Side-chain substitutions in a minibinder against a VRR-NUC domain

The target was a VRR-NUC domain-containing protein, represented by this sequence: MKESDIQNQIRICVSQQGLGILFRANVGEGWTGEKIVKNLDGSITIHNPRRLKTGLPVGFSDLFGVTENGKAVFVEVKSATGRLRQEQENFLKRMRQMGAYAGVARSPEDAERIFRVAEVR

The starting design was a minibinder of 74 residues: RKFVVSPKSKIAPLLNILAELLGADSVVIEEKGKDPKTGLTIFHMVFSSPDEEKIIEISLNDLEVKTNKRFILN

Predicted starting complex, target first:
């Protein structure tokens, strides 16, 4: 089973069980430039723009979100054979140090466990 | 449509962590509408600082939109 399939199953499970919500970020798209102007209508103007492909820190988890009681959660999704890379482990540790709940999930049940720990605390 | 996030909302702790990671002073969530190819609703989390604007794009299905408006609007 592909990691993307597991990610989708986890997102559905978390929402259907009322545990909270998990998002998947679209990778690395941001904007920077020589001058960024915010217009009164809420739009932006970027002079000499370029894309910022590395807007998220290295190791940023596949899924992130909140529990029903407002706790931040980060979930790194792996297939049954997928290895947790050092940068991914470092990111999860950093998130825990910042007060979030973070863990690895290889199944919807793993993700449920992470959310239930966050809710108890 | 643009959503202003209250400091007391349920999503605020997540947004505070993301803002710290991205070096941002503020965040606004914008609903961008449905992607006609996928049917998913696109939201932008817009993180602003004096020098940069970074955007995290997320997509939600109809069930997730229904359940998540209370996280964003409350």
């Amino acid at each position: 089973m592909k990691e993307s399939d597991i990610q989708n199953q986890i997102r559905i499970c978390v929402s259907q069980q009322g545990l909270g919500i998990l998002f998947r970020a679209n990778v690395g798209e941001g904007w920077t430039g020589e001058k960024i102007v915010k217009n009164l209508d809420g739009s932006i103007t970027i002079h000499n723009p370029r894309r910022l492909k590395t807007g998220l820190p290295v190791g940023f988890s596949d899924l992130f979100g909140v529990t029903e009681n407002g706790k931040a959660v980060f979930v790194e999704v792996k297939s049954a054979t997928g290895r947790l890379r050092q940068e991914q482990e470092n990111f999860l540790k950093r998130m825990r140090q910042m007060g979030a709940y973070a863990g690895v999930a290889r199944s919807p049940e793993d993700a449920e466990r992470i959310f239930r720990v966050a809710e108890v605390r | 449509r643009k959503f202003v996030v209250s400091p007391k909302s349920k999503i605020a702790p997540l947004l505070n962590i993301l803002a710290e990671l991205l070096g941002a002073d503020s965040v606004v969530i914008e609903e961008k509408g449905k992607d006609p190819k996928t049917g998913l609703t696109i939201f932008h989390m817009v993180f602003s600082s004096p020098d940069e604007e970074k955007i995290i794009e997320i997509s939600l299905n109809d069930l997730e939109v229904k359940t998540n408006k209370r996280f964003i609007l409350n």

The target's site centred on hydrophobic strand residues, among them I21, F23, F64, V66 and F74, bordered by helices carrying R11, F91, M95 and M98 and loops carrying N26, F60 and E68. The binder met it mainly through its first helix, fourth strand and second helix. All structures and outcomes here came from computation rather than measurement, and real binding may differ.

1. The first design, E53D, was predicted to be neutral. On the binder's fourth strand, E53 had only grazed target W31 and I44, and the shorter aspartate was just as loosely placed near target T32, R51 and L52. There was apparently little to lose, and the starting design remained the running best.

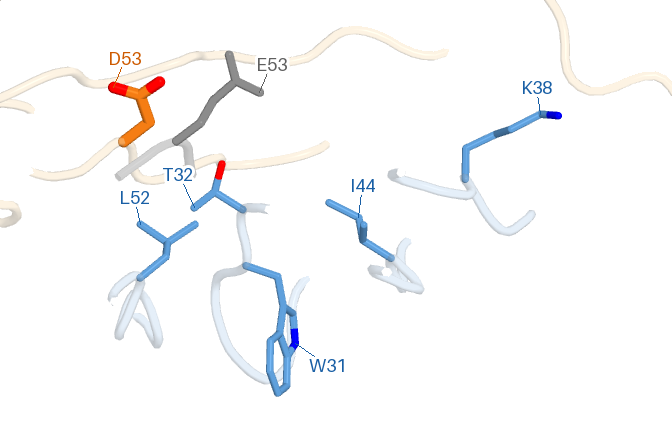
E53D near target W31, T32 and L52, with the old side chain gray, the new one orange and target residues blue. In every panel, a dashed line is a polar contact in that particular model; the text follows the consensus of the predictions, so the two can differ.

2. L14A was predicted to impair binding. From the binder's first helix, L14 had nestled among target F23, F64, G65, V66, A72 and F74. Alanine reached only A72. Binder I56 and I58 picked up contact with target F64, but that apparently could not make up for an underfilled hydrophobic pocket.

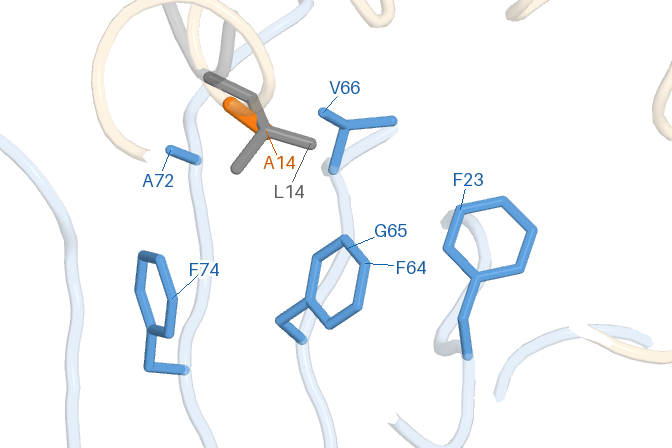
L14A among target F23, F64, V66, A72 and F74.

3. I58T ranked far worse. On the fourth strand, I58 had rested against target F23, and with threonine the complex could no longer be placed reliably. Threonine keeps isoleucine's branched shape but brings a hydroxyl, which was probably costly to bury beside an aromatic ring.

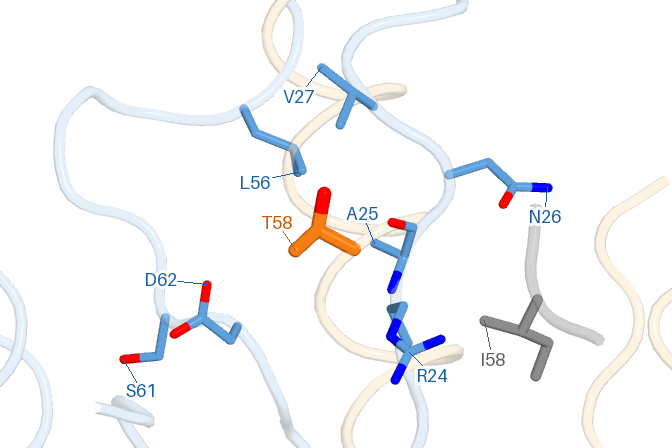
I58T, overlaid on the earlier pose, near target R24, A25 and N26.

4. I17W brought a large predicted loss. In the first helix, I17 had touched target F74, M98 and A100. Tryptophan kept these and added A72 and M95, but binder L14 lost its hold on target A72 and F74. The bulky ring may have crowded out its neighbour, a reminder that a larger footprint need not mean a better fit.

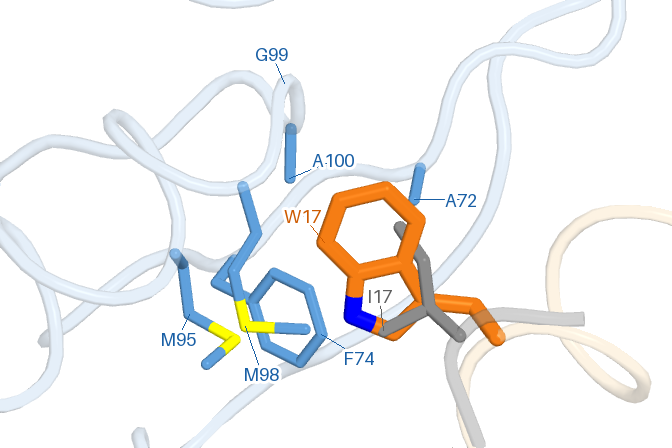
I17W beside target A72, F74, M95 and M98.

5. L22P was predicted to bind far more weakly. L22 had only brushed target G55, yet the proline design had no dependable binding geometry. Lost contacts hardly explained that. Proline lacks the backbone amide hydrogen that helices rely on, so it may have distorted the binder's first helix.

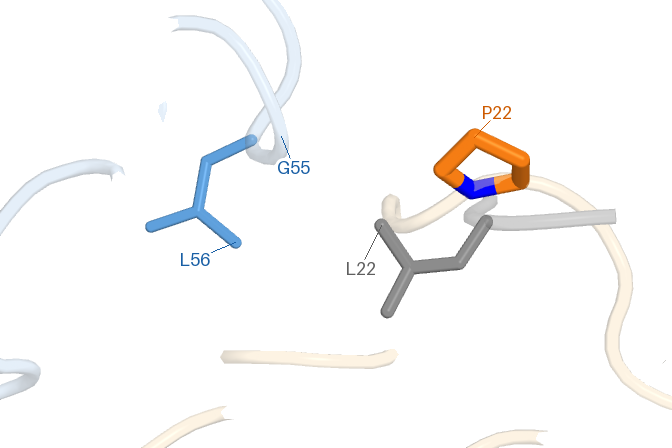
L22P, overlaid on the earlier pose, near target G55 and L56.

6. L18D was predicted to be strongly deleterious. From the first helix, L18 had sat against the rings of target F60, F64 and F74, while the aspartate design could not be docked with confidence. A carboxylate buried there would presumably give up its water with no charged partner in return.

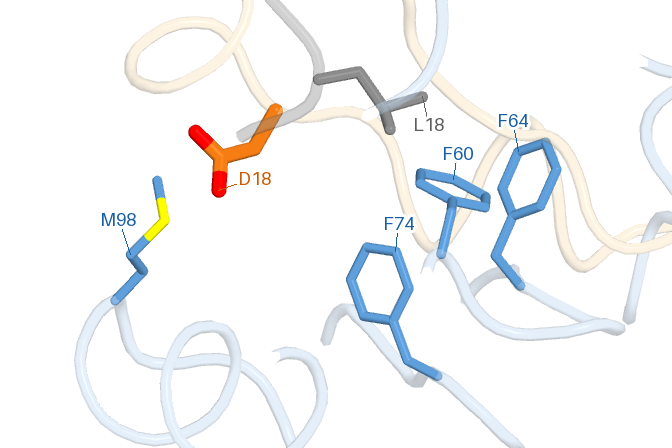
L18D, overlaid on the earlier pose, among target F60, F64 and F74.

7. I11Y ranked about level with the running best and was not kept. In the first helix, I11 had touched target F23, and tyrosine extended this to I21 and V66. Meanwhile, binder K10 lost contact with target E68 and G70, including its hydrogen bond to the E68 backbone. The gains and losses may have cancelled.

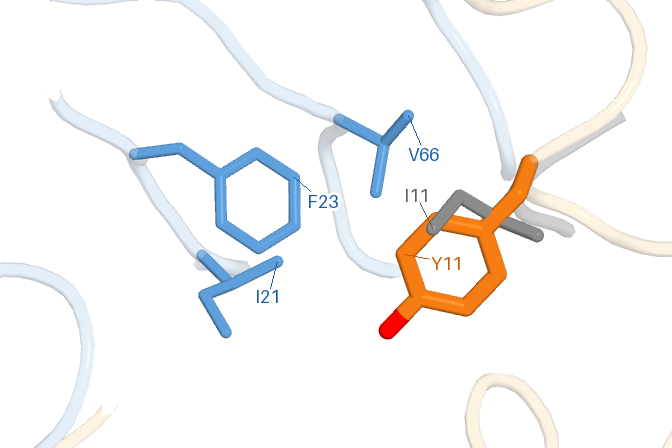
I11Y beside target I21, F23 and V66.

8. L14E was predicted to impair binding severely. The leucine's place among target F23, F64, V66 and F74 gave way to an uncertain arrangement of the two chains. Alanine had merely left space here, whereas glutamate offered a charge to a hydrophobic pocket, which probably explained the larger penalty.

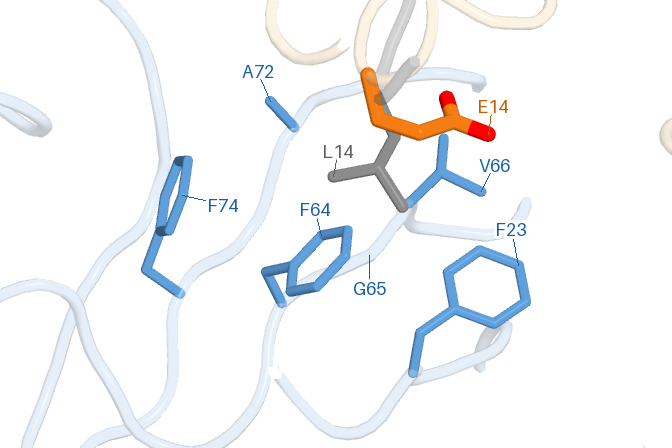
L14E among target F23, F64, V66 and F74.

9. L18Y ranked far worse, and no trustworthy complex emerged. An aromatic residue might seem a natural partner for target F60, F64 and F74, but tyrosine is larger and stiffer than leucine and ends in a hydroxyl. Its bulk, its polarity or both may have been unsuited to that space.

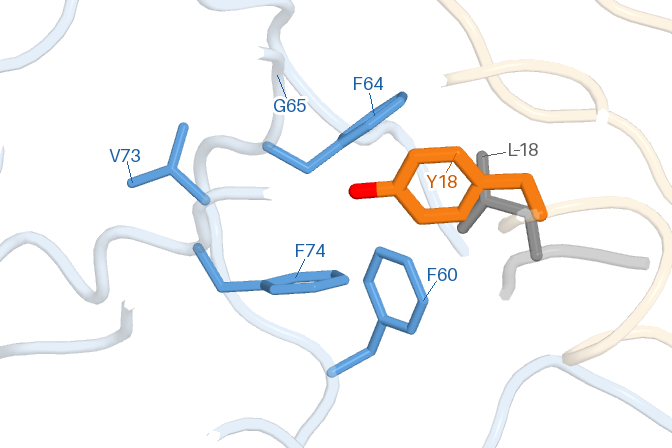
L18Y beside target F60, F64 and F74.

10. E64F left predicted binding essentially unchanged and was set aside. On the binder's second helix, E64 had formed a salt bridge with target R11 and touched I21. Phenylalanine instead lay along target R11, I12 and S15, apparently trading a charge pair for packing of similar worth.

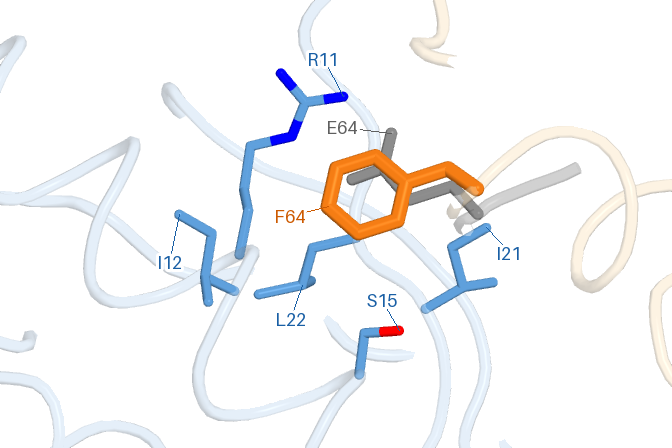
E64F near target R11, I12, S15 and I21.

11. M45V was predicted to bind more weakly. From the binder's third strand, the long, flexible methionine had reached target F23 and F64. Valine made no lasting contact with the target, although binder I56 now touched target F64. Hydrophobic character alone seemed insufficient without the reach.

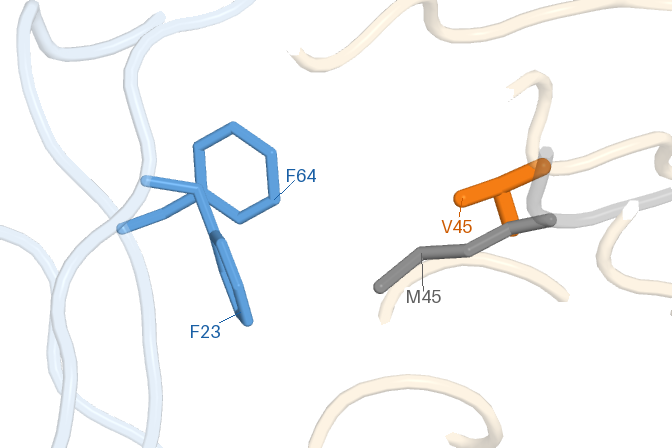
M45V facing target F23 and F64.

12. I58D was a large predicted loss. The isoleucine's contact with target F23 gave way to a complex too uncertain to interpret. Together with the threonine design, this suggested that the position tolerated polar groups poorly, whether charged or neutral.

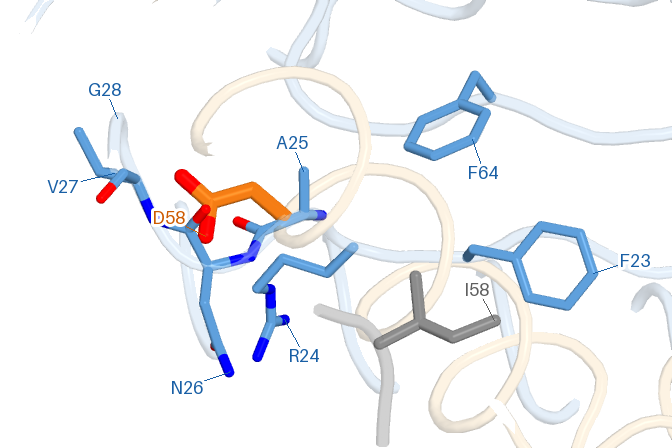
I58D, overlaid on the earlier pose, near target F23, A25 and F64.

13. F71L was predicted to improve binding and became the running best. On the second helix, F71 had touched target G20, I21, V66 and E68, and leucine retained all but I21. Elsewhere, binder L60 gained target I21, binder L21 reached target F60, and binder N68 hydrogen-bonded to target S15, while binder K10 and L14 gave up some packing. The smaller side chain may have let the binder settle more comfortably.

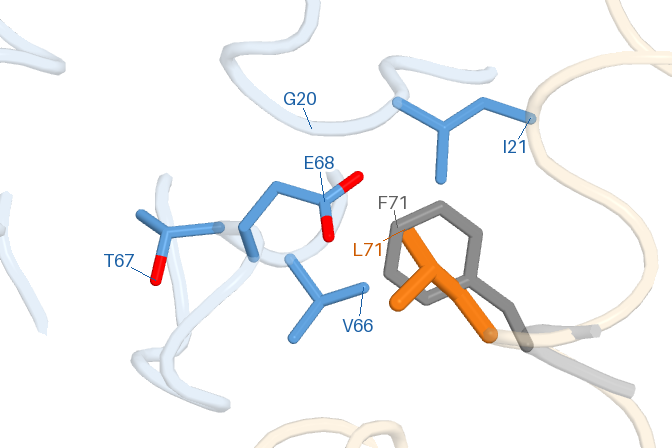
F71L beside target G20, I21, V66 and E68.

14. I56V, made on the F71L design, was predicted to be neutral and was not carried forward. On the fourth strand, I56 had leaned on target A25 and L56, whereas valine met target V27. Binder L22 took up contact with target L56, so the surroundings seemed able to absorb a slightly shorter side chain.

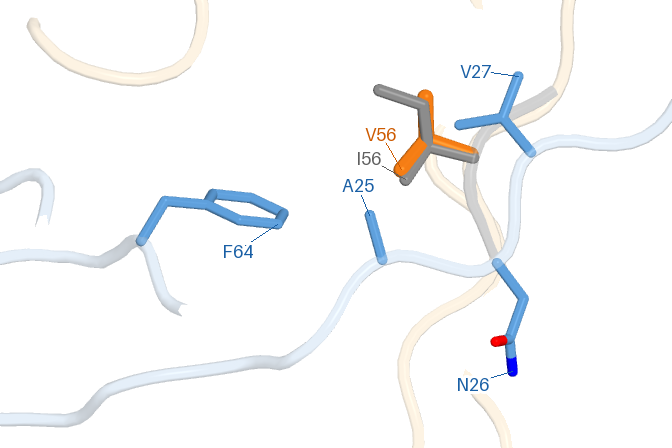
I56V near target A25, N26 and V27, with the old binder overlaid on the new pose.

15. L14S ranked far worse than the running best, in which L14 touched target F64, G65, A72 and F74. Serine kept A72 and hydrogen-bonded to the backbone of target G65, but lost both aromatic rings. Neither that bond nor a new salt bridge from binder E53 to target R50 appeared to repay the missing hydrophobic bulk.

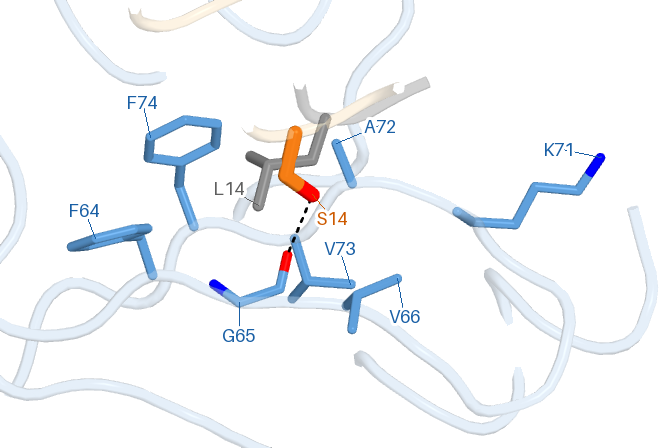
L14S among target F64, G65, A72 and F74.

16. L71A was predicted to be deleterious. Leucine had contacted target G20, V66 and E68, while alanine held no persistent contact, and binder N68 lost a hydrogen bond to the backbone of target G20. Shrinking phenylalanine to leucine had helped, but alanine was probably too short to bridge the gap.

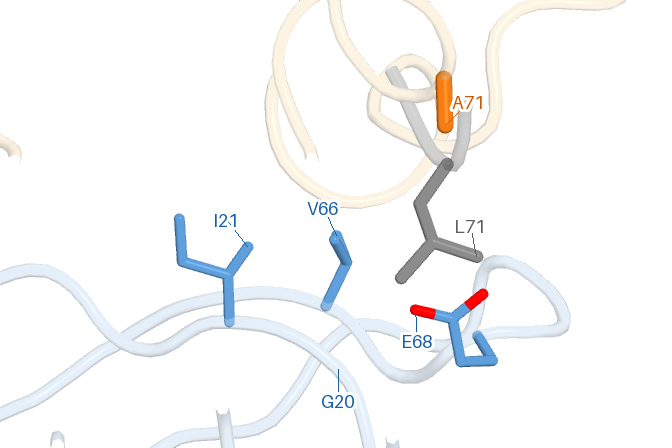
L71A near target G20, V66 and E68.

17. P13A made no appreciable predicted difference and was not retained. In the first helix, proline and alanine alike only skimmed target G70 and A72. Proline is often tolerated near the start of a helix, which may be why removing it brought no benefit.

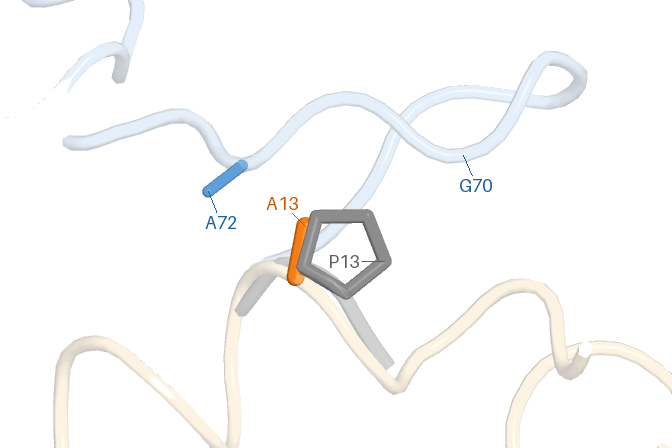
P13A near target G70 and A72.

18. I58V was predicted to bind more tightly and became the running best, joining F71L. Valine kept the contact with target F23. Binder L14 regained target F23 but lost A72, binder M45 regained target F64, and binder L63 met target S15, although binder N68 lost hydrogen bonds. Unlike the similarly sized threonine, valine stayed nonpolar, and trimming one carbon may have let its neighbours fit better.

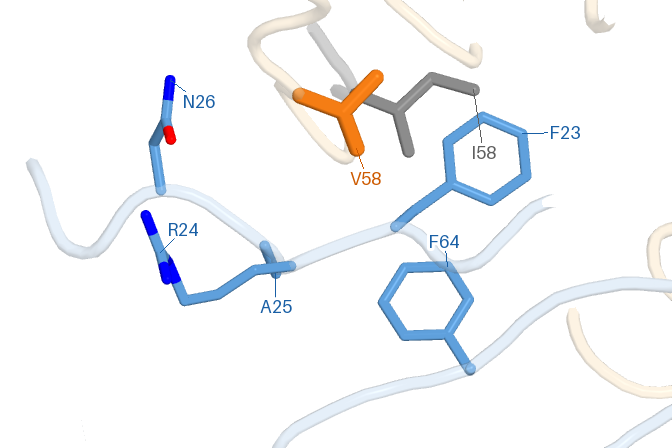
I58V near target F23, A25 and F64.

19. L18N was predicted to impair binding greatly. Leucine had still rested on target F60, F64 and F74, and with asparagine the binder's position became unreliable. Asparagine is uncharged and not far from leucine in shape, so its polarity was the likely problem, consistent with the aspartate design.

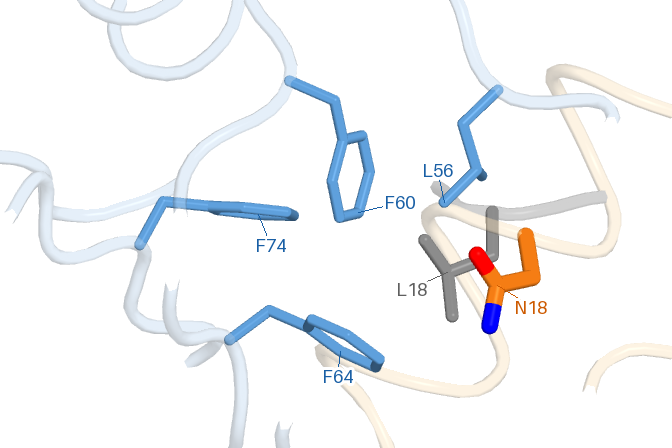
L18N, overlaid on the earlier pose, among target F60, F64 and F74.

The best design overall carried I58V+F71L. It ranked far better than the start and had a confidently predicted interface. Its sequence was: RKFVVSPKSKIAPLLNILAELLGADSVVIEEKGKDPKTGLTIFHMVFSSPDEEKIIEVSLNDLEVKTNKRLILN

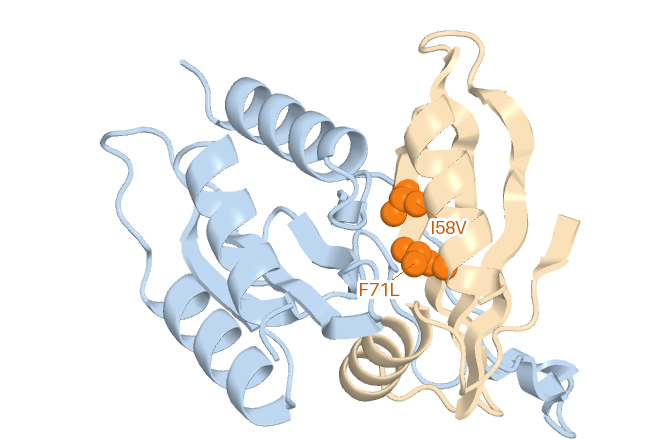
The final complex, with the target pale blue, the binder pale orange and the side chains of I58V+F71L as orange spheres.

For this target, the predictions favored well-fitted nonpolar side chains against its aromatic patch. Binder positions 14 and 18 did best with leucine, covering target F23, F60, F64 and F74 between them. Position 17 preferred isoleucine to tryptophan, and position 45 seemed to need methionine's reach. Valine suited position 58 against target F23, and leucine suited position 71 beside target I21 and V66.

Around this core, the final model retained hydrogen bonds from binder E57 and S59 to target N26, and salt bridges from binder E64 to target R11 and binder R70 to target E68, though the E64 bridge proved replaceable. Binder positions 11, 13, 53, 56 and 64 tolerated the substitutions tried without a predicted gain. The predictions argued against polar or charged groups at binder positions 14, 18 and 58, large aromatic rings at 17 and 18, side chains too short to reach from 14, 45 and 71, and proline at 22.